User: Which surface of the target does this minibinder cover? The target is an SDR family NAD(P)-dependent oxidoreductase.

Target sequence: MTFPVLEGKVAIVTGAPMGMGESTAKLFAEAKAKVVIADFNEEKGCQVAEEIKAAGGEATFVKVDISNSEQVQEMVTFTVETYGKRVATQNMSTVT

Starting binder sequence: MRLRKKDPKRWAIRPEGDTSPPFYAQFDENVLRIHFSESADMYLPPPDIEDLEELLEEIARIFEALLRRLFPGRPVRLRITRLD

A model of the two together, with the target as the first chain:
């Protein structure tokens, strides 16, 4: 059992369809992080994301070529904008 | 004349003692990156600077839990050491 010490945070994990990456992604989701599985292998990446969701966690998959630094940077930027700032903005918009 | 002051900040998250650190963290204004194996990285949104060390401590506690699951019977205590 893990504490929810990462609640409200997002973590992007590369290499997650394999051993250490898969275990790390699941443990961060147990700590209540929203986990983004970023990998080129869509079949395996989606499978890990679904396993996390089936265990009660929050996860999604993004197909990315990890060797392409521009794609990685775009993914990181998109994730920060989606989970870091947009959640707070939506709460504010509900009042007005 | 000072050399580069814009290099990313780096930390090791490693067992106490003289063993090689198993994990590295690298922080710049755009991303906190954690190398936790040769084939796996983790990226988090950058925290405010004043929250960085607290976040790194929380991550170290999670990695201790991971190591206890993978290698039961080996008590592991991780500490964070700045490399620059």
């Amino acid at each position: 059992m893990t504490f929810p010490v990462l609640e409200g945070k997002v973590a992007i994990v590369t290499g997650a369809p394999m051993g250490m990456g898969e275990s790390t992604a699941k443990l961060f989701a147990e700590a209540k992080a929203k986990v983004v599985i970023a990998d080129f292998n869509e079949e395996k990446g989606c499978q890990v994301a679904e396993e996390i969701k089936a265990a009660g966690g929050e996860a999604t998959f993004v197909k990315v070529d990890i060797s392409n630094s521009e794609q990685v940077q775009e993914m990181v930027t998109f994730t920060v904008e989606t989970y870091g700032k947009r959640v707070a903005t939506q709460n504010m918009s509900t009042v007005t | 004349m000072r050399l580069r002051k814009k290099d990313p900040k780096r930390w090791a998250i490693r067992p106490e003692g003289d063993t090689s650190p198993p994990f590295y963290a690298q922080f710049d204004e755009n991303v906190l990156r954690i190398h936790f194996s040769e084939s796996a990285d983790m990226y988090l949104p950058p925290p405010d600077i004043e929250d960085l060390e607290e976040l790194l401590e929380e991550i170290a506690r999670i990695f201790e839990a991971l190591l206890r699951r993978l290698f039961p019977g080996r008590p592991v205590r991780l500490r964070i050491t700045r490399l620059d």

Model: It covers a largely hydrophobic surface: the target's strand from Lys9 to Thr14, the helix from Met20 to Ala31, the loop around Val5, and a second helix bearing Val76 and Val80. The binder's fourth strand pairs with the target strand, while its helix lies across the first target helix and the loop. All structures and effects on binding here are computed predictions, with nothing measured. Each mutant is compared with the template, the best design so far.

User: What happens if binder Glu58 goes to Tyr and Ile59 to Lys?

Model: That mutant scores far below the template. Both positions are in the binder helix, where Glu58 rests against target Val5 and Ile59 grazes target Phe28. The mutant has no reliable placement, so its contacts are unknown. A bulky ring by the loop or a charge near Phe28 could be responsible.

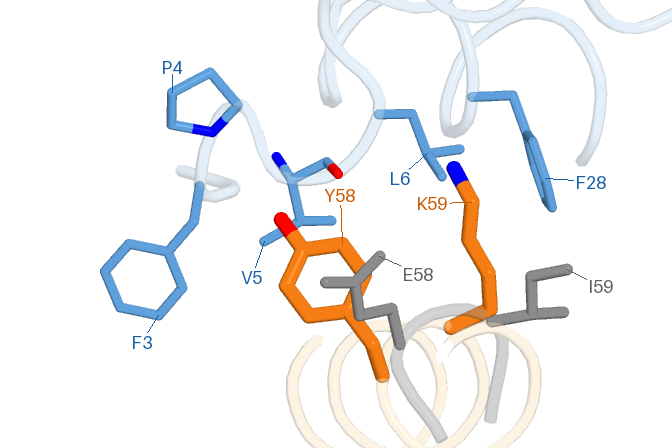
Glu58 to Tyr and Ile59 to Lys near target Val5, Leu6 and Phe28, with old side chains gray, new ones orange and target residues blue. These views use one predicted model apiece and draw its polar contacts as dashes; only those that persist from model to model count as bonds in the text.

User: And Leu55 to Lys with Ile59 to Val?

Model: The pair is predicted to be harmful. Leu55, also in the binder helix, lies against target Lys9, so lysine there might bring two positive charges together, while valine shortens the reach toward Phe28. With the binding mode uncertain, neither explanation can be confirmed.

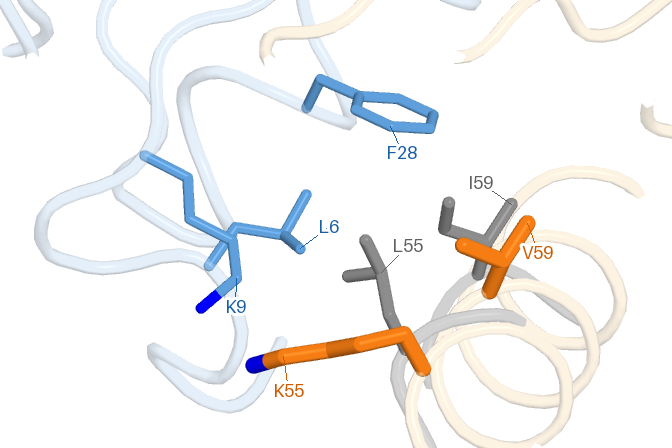
Leu55 to Lys and Ile59 to Val beside target Leu6, Lys9 and Phe28.

User: How about Phe36 to Ala, Met42 to Arg and Ala65 to Arg?

Model: Together they score far below the template, with no dependable docking. The binder's loop residue Phe36 covers target Met20, Gly21 and Thr24, and its strand residue Met42 meets Ala11, Val13 and Phe28. Removing the ring and pushing a charge into that greasy patch both look costly. Ala65, in the helix, only brushes target Leu27.

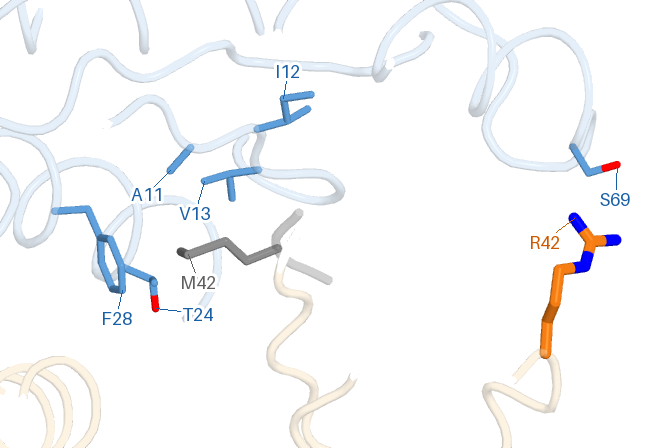
Met42 to Arg among target Ala11, Val13, Thr24 and Phe28.

User: What if Ile62 and Phe63 both become Val?

Model: This is predicted to be very harmful. From the binder helix, Ile62 nestles among target Val5, Leu6, Leu27, Phe28 and Ala31, and Phe63 leans on Phe28. Shrinking both may leave too little hydrophobic bulk there, though no trustworthy complex emerges to show it.

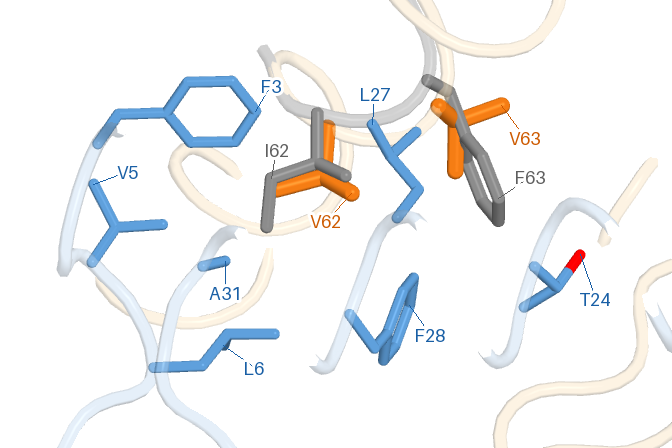
Ile62 to Val and Phe63 to Val facing target Leu6, Leu27, Phe28 and Ala31.

User: What do Phe36 to Gln, Ala40 to Tyr and Met42 to Thr do?

Model: They put the mutant far below the template, and its position on the target is unresolved. Two hydrophobic contact residues become more polar, while a large ring replaces loop residue Ala40, which skims target Thr14 and Gly21. Lost packing and crowding are both plausible causes.

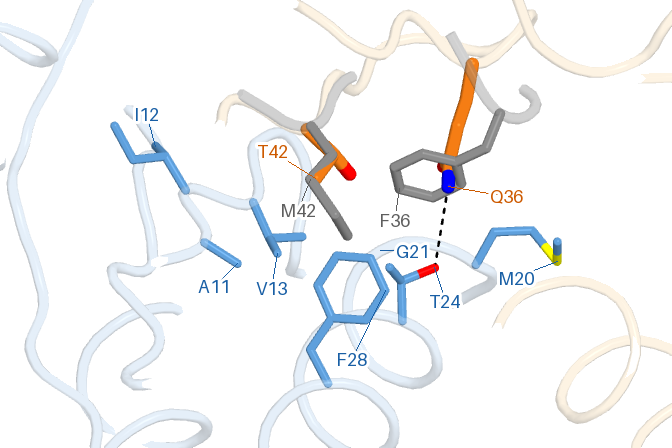
Phe36 to Gln and Met42 to Thr near target Val13, Met20, Thr24 and Phe28.

User: What about Met42 to Ile with Ile62 to Val?

Model: This mutant scores above the template and takes its place. Ile42 keeps target Phe28 and trades Ala11 and Val13 for Thr24. Val62 holds Leu6, Leu27 and Phe28, giving up Val5 and Ala31 but reaching Phe3. Both stay hydrophobic, and branched isoleucine generally suits a strand. Since Val62 is workable here, the earlier double valine result probably involves losing Phe63.

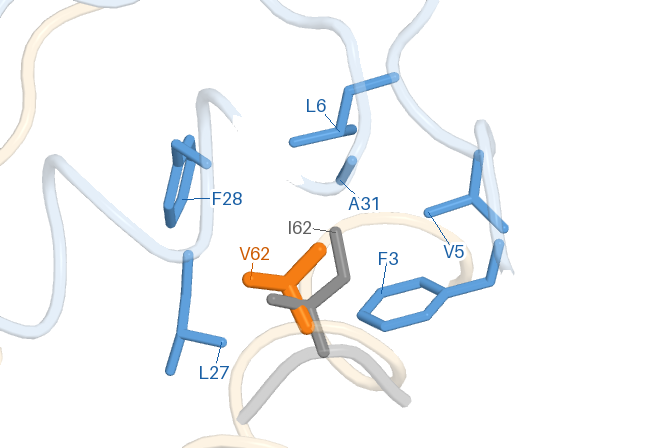
Ile62 to Val amid target Phe3, Leu6, Leu27 and Phe28.

User: How do Phe63 to Trp and Leu66 to His fare?

Model: They are predicted to be harmful. Trp63 leaves target Phe28 for Met20 and a hydrogen bond to Thr24, while His66, a helical turn along, swaps Ser23 and Leu27 for Met20. The binder shifts: it gains contacts elsewhere, but its Val62 loses Leu6 and Phe28, and its Tyr43 loses packing against Thr14. The larger rings may lever it out of its seat.

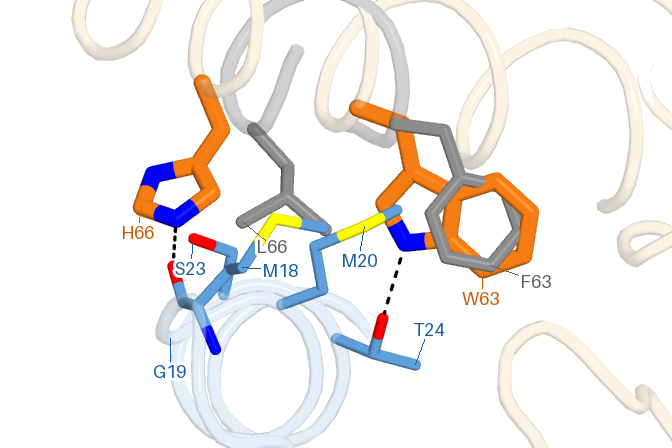
Leu66 to His and Phe63 to Trp by target Met20, Ser23 and Thr24.

User: And Glu58 to Leu plus Phe63 to Gln?

Model: The result falls far below the template, without a credible bound arrangement. Leucine removes the acid beside target Val5, and glutamine puts a polar amide where a ring meets target Phe28. The latter seems a poor chemical match, but the two effects cannot be separated.

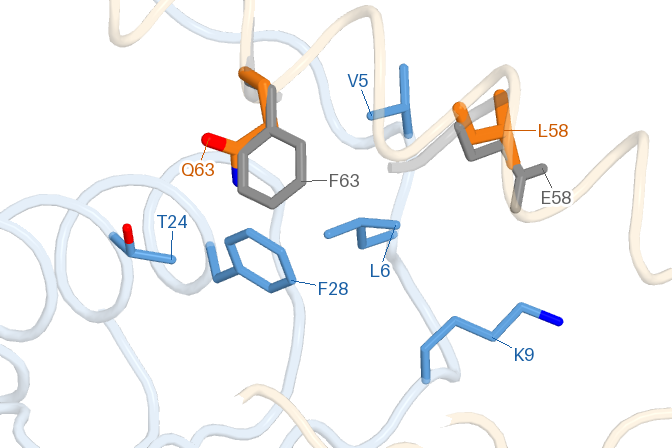
Glu58 to Leu and Phe63 to Gln near target Val5, Thr24 and Phe28.

User: What of Phe63 to Trp paired with Arg69 to Tyr?

Model: That combination is predicted to be strongly harmful. Arg69, late in the binder helix, lies along target Leu27 and forms a salt bridge with Glu30, which tyrosine cannot make. Tryptophan may also be too large at 63. The prediction settles on no clear placement.

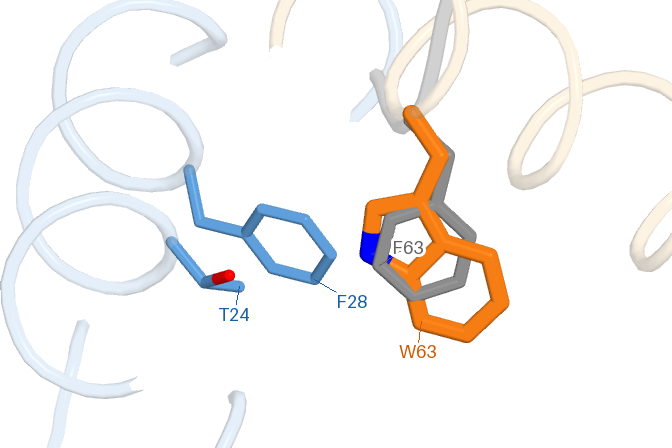
Phe63 to Trp next to target Thr24 and Phe28.

User: What comes of Arg14 to Val, Asp41 to Ser and Leu66 to Val?

Model: The trio is predicted to be helpful and becomes the template. Val66 trades target Leu27 for Met20 and Thr24 while keeping Ser23. Ser41 preserves the backbone hydrogen bonds to target Thr14, and position 14, in the binder's first strand, makes no lasting contact either way. Elsewhere, binder Phe23 reaches Met20, Ser39 bonds to Thr14 and Glu54 meets Val5, although Val62 loses Leu6. Smaller side chains may let the surfaces settle together, but no single replacement can be credited.

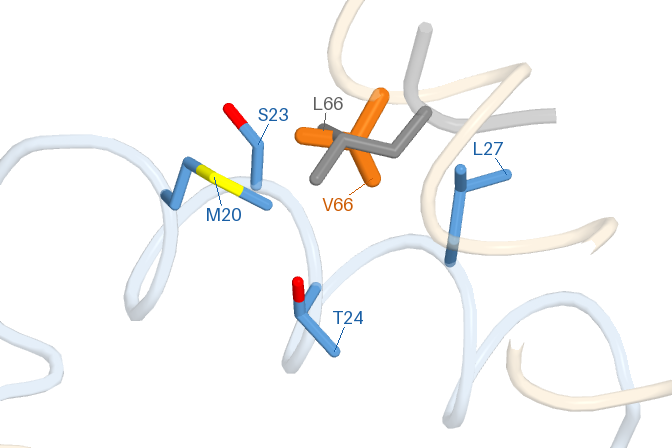
Leu66 to Val against target Met20, Ser23, Thr24 and Leu27.

User: How does Tyr43 to Glu with Ala65 to Ile compare?

Model: It scores far below the template. In the binder's pairing strand, Glu43 retains the backbone bond to target Ile12 and touches Val76, but lacks tyrosine's packing against Ile12 and Thr14. Binder Ser39 loses its bond to Thr14, and Glu54 and Leu55 leave Val5. Ile65 does reach Phe3 and Leu27, so exchanging a ring for a charge on a hydrophobic surface is the likelier culprit.

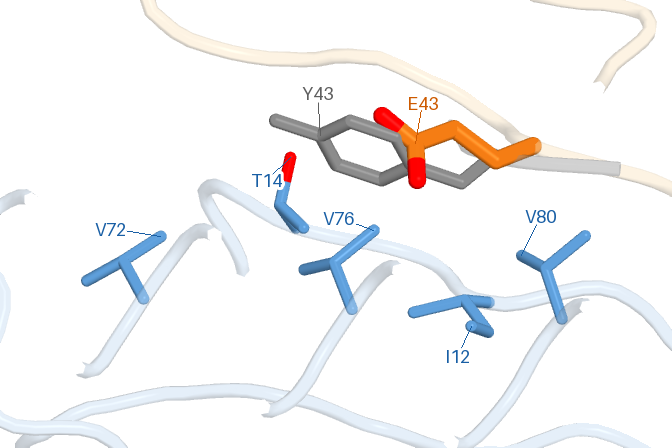
Tyr43 to Glu beside target Ile12, Thr14, Val72 and Val76.

User: And Leu44 to Met with Ala65 to Arg?

Model: This one scores above the template, so both are carried forward. Met44, in the pairing strand, keeps target Ala11 and adds Lys9. Arg65 extends to Phe3 and Leu27, where alanine hardly reaches. Longer, flexible side chains seem to cover more of the interface rim. Arg65 also appears in the earlier mutant with Ala36 and Arg42, which casts suspicion on those two instead.

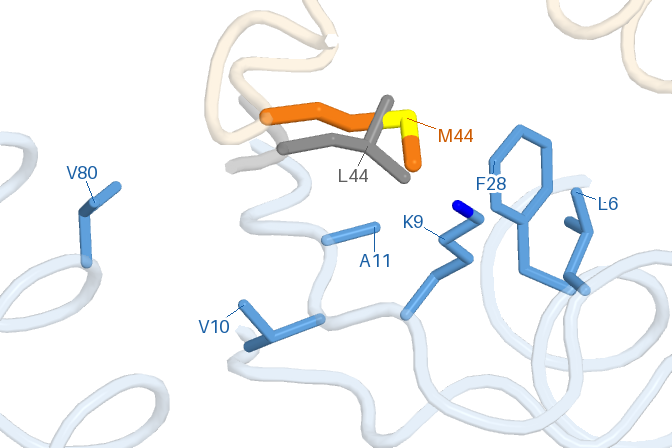
Leu44 to Met near target Lys9, Val10 and Ala11.

User: What about Val31 to Asn, Ser41 to Gln and Val62 to Ser?

Model: These are predicted to be very harmful, leaving the binder's placement in doubt. Serine puts a small polar group into the hydrophobic cluster of target Phe3, Leu27 and Phe28, a plausible cause. However, glutamine also adds length near target Thr14, and asparagine replaces a valine in the third strand that lightly touches target Val76.

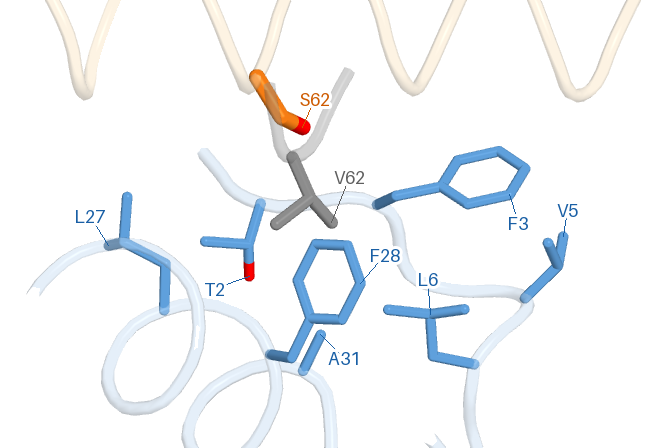
Val62 to Ser among target Phe3, Leu6, Leu27 and Phe28.

User: What if Ile42 goes to Asn and Glu58 to Gln?

Model: The mutant lands far below the template and yields no convincing complex. Ile42 sits against target Thr24 and Phe28, and asparagine, like arginine and threonine before it, is more polar than that site seems to favor. Glutamine also removes the charge near target Val5, so the blame may be shared.

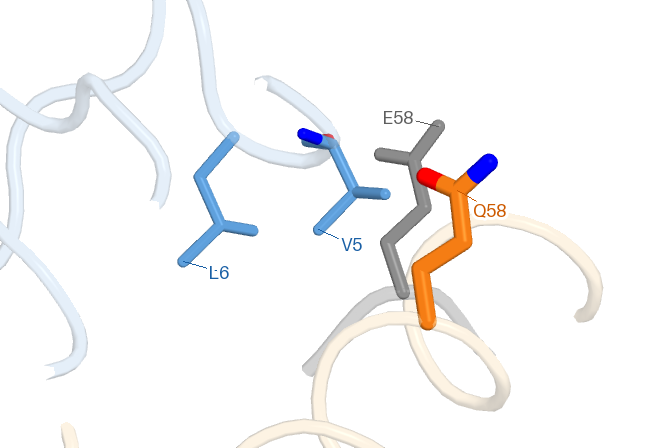
Glu58 to Gln beside target Val5 and Leu6.

User: How about Ser41 to Gln with Val62 to Trp?

Model: A strongly harmful effect is predicted, and the docking is indeterminate. Tryptophan may overfill the space valine occupies among target Phe3, Leu27 and Phe28. Yet Gln41 accompanies both this and the Ser62 mutant, so disturbed strand pairing at target Thr14 could explain either result.

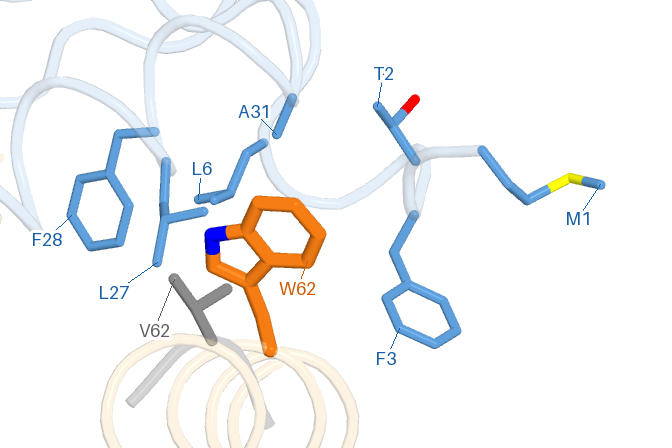
Val62 to Trp surrounded by target Phe3, Leu6, Leu27 and Phe28.

User: And Ala40 to Gly with Glu58 to Asp?

Model: The pair is predicted to be helpful, making this the template. Gly40 still just skims target Thr14 and Gly15, and Asp58 still touches Val5. Binder Phe36 gains Val13, while Val66 loses Thr24. These small shifts do not clearly explain the gain, although glycine may relax the loop and aspartate preserves the negative charge.

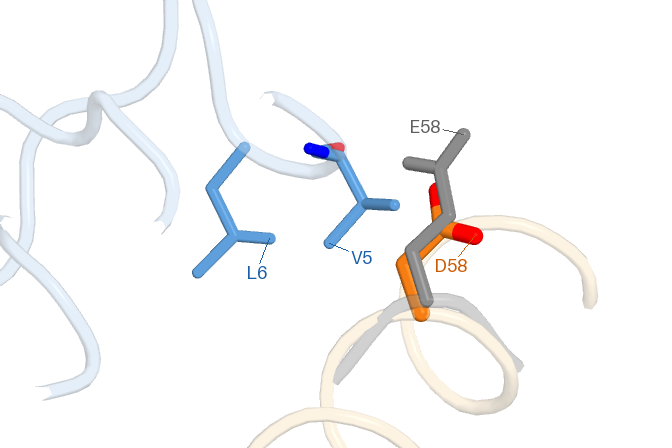
Glu58 to Asp next to target Val5 and Leu6.

User: What do Arg61 to Ile and Arg69 to Met do?

Model: They score below the template. In the binder helix, Arg61 rests on target Phe3, whereas Ile61 makes no persistent contact. Met69 keeps Leu27 and adds Ser23 but cannot form the salt bridge to Glu30. The extra packing apparently does not repay those losses.

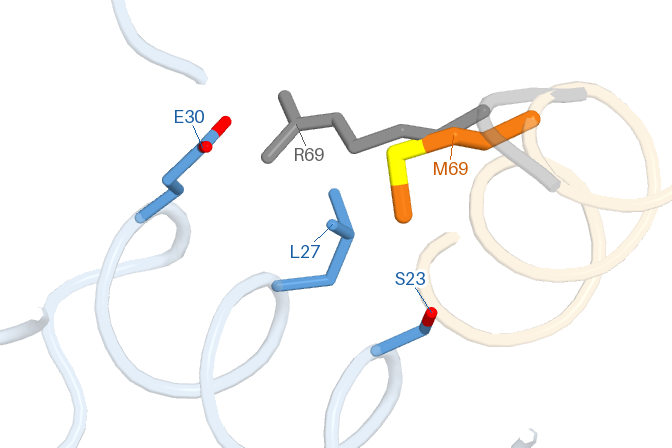
Arg69 to Met near target Ser23, Leu27 and Glu30.

User: And Arg69 to Lys with Leu70 to Phe?

Model: This pairing is predicted to be harmful. Lys69 stays against target Leu27 but loses the Glu30 salt bridge despite its positive charge. Its helix neighbor Phe70 keeps Met20 and trades Ser23 for Gly19, while binder Phe23 and Phe63 both lose Met20. The new ring may crowd them out, and lysine may lack arginine's reach.

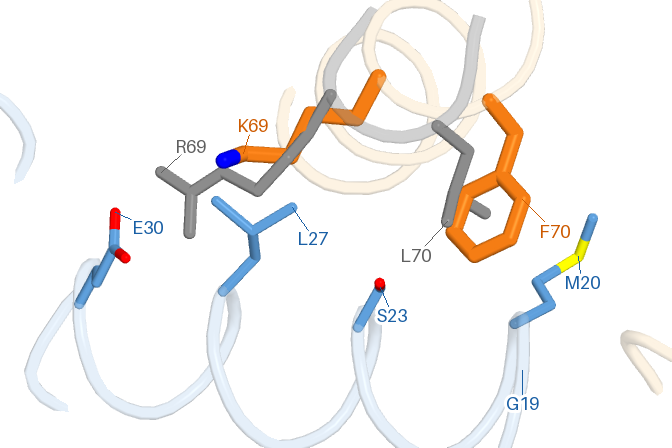
Leu70 to Phe and Arg69 to Lys along target Gly19, Met20, Ser23, Leu27 and Glu30.

User: Which design comes out best overall?

Model: The template that adds Gly40 and Asp58. It also carries Val14, Ser41, Ile42, Met44, Val62, Arg65 and Val66, and it scores far above the starting design, with a confidently predicted interface.

Final binder sequence: MRLRKKDPKRWAIVPEGDTSPPFYAQFDENVLRIHFSESGSIYMPPPDIEDLEELLEDIARVFERVLRRLFPGRPVRLRITRLD

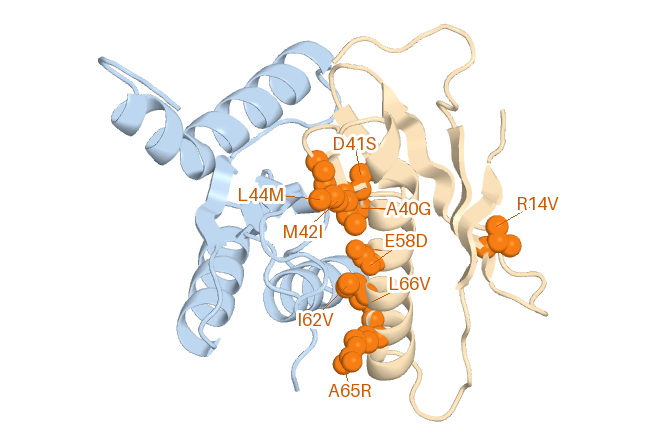
The final complex, with the target pale blue, the binder pale orange and side chains that differ from the start as orange spheres.

User: So what does this target want from a binder?

Model: The predictions favor a paired strand beside a closely fitted hydrophobic surface, though the replacements come in groups and individual preferences remain inferences. Binder positions 41 and 43 supply backbone bonds to target Thr14 and Ile12. They favor small serine at 41 and aromatic Tyr43, which covers Ile12, Val72 and Val76. Hydrophobic Ile42 suits target Thr24 and Phe28, Met44 reaches Lys9 and Ala11, and loop residue Phe36 spans Val13, Met20, Gly21 and Thr24.

In the binder helix, the predictions favor compact valines at 62, against target Phe3, Leu6, Leu27 and Phe28, and at 66, against Met20, Ser23 and Leu27. Phe63 and Leu70 help enclose Met20. At the rim, they favor a short acid at 58, arginines at 61 and 65 against target Phe3, and Arg69 bridging to Glu30.

They argue against polar or charged side chains at 36 and 42, an acid at 43, serine at 62, glutamine at 41, oversized rings at 62, 63 or 70, and giving up the Glu30 salt bridge.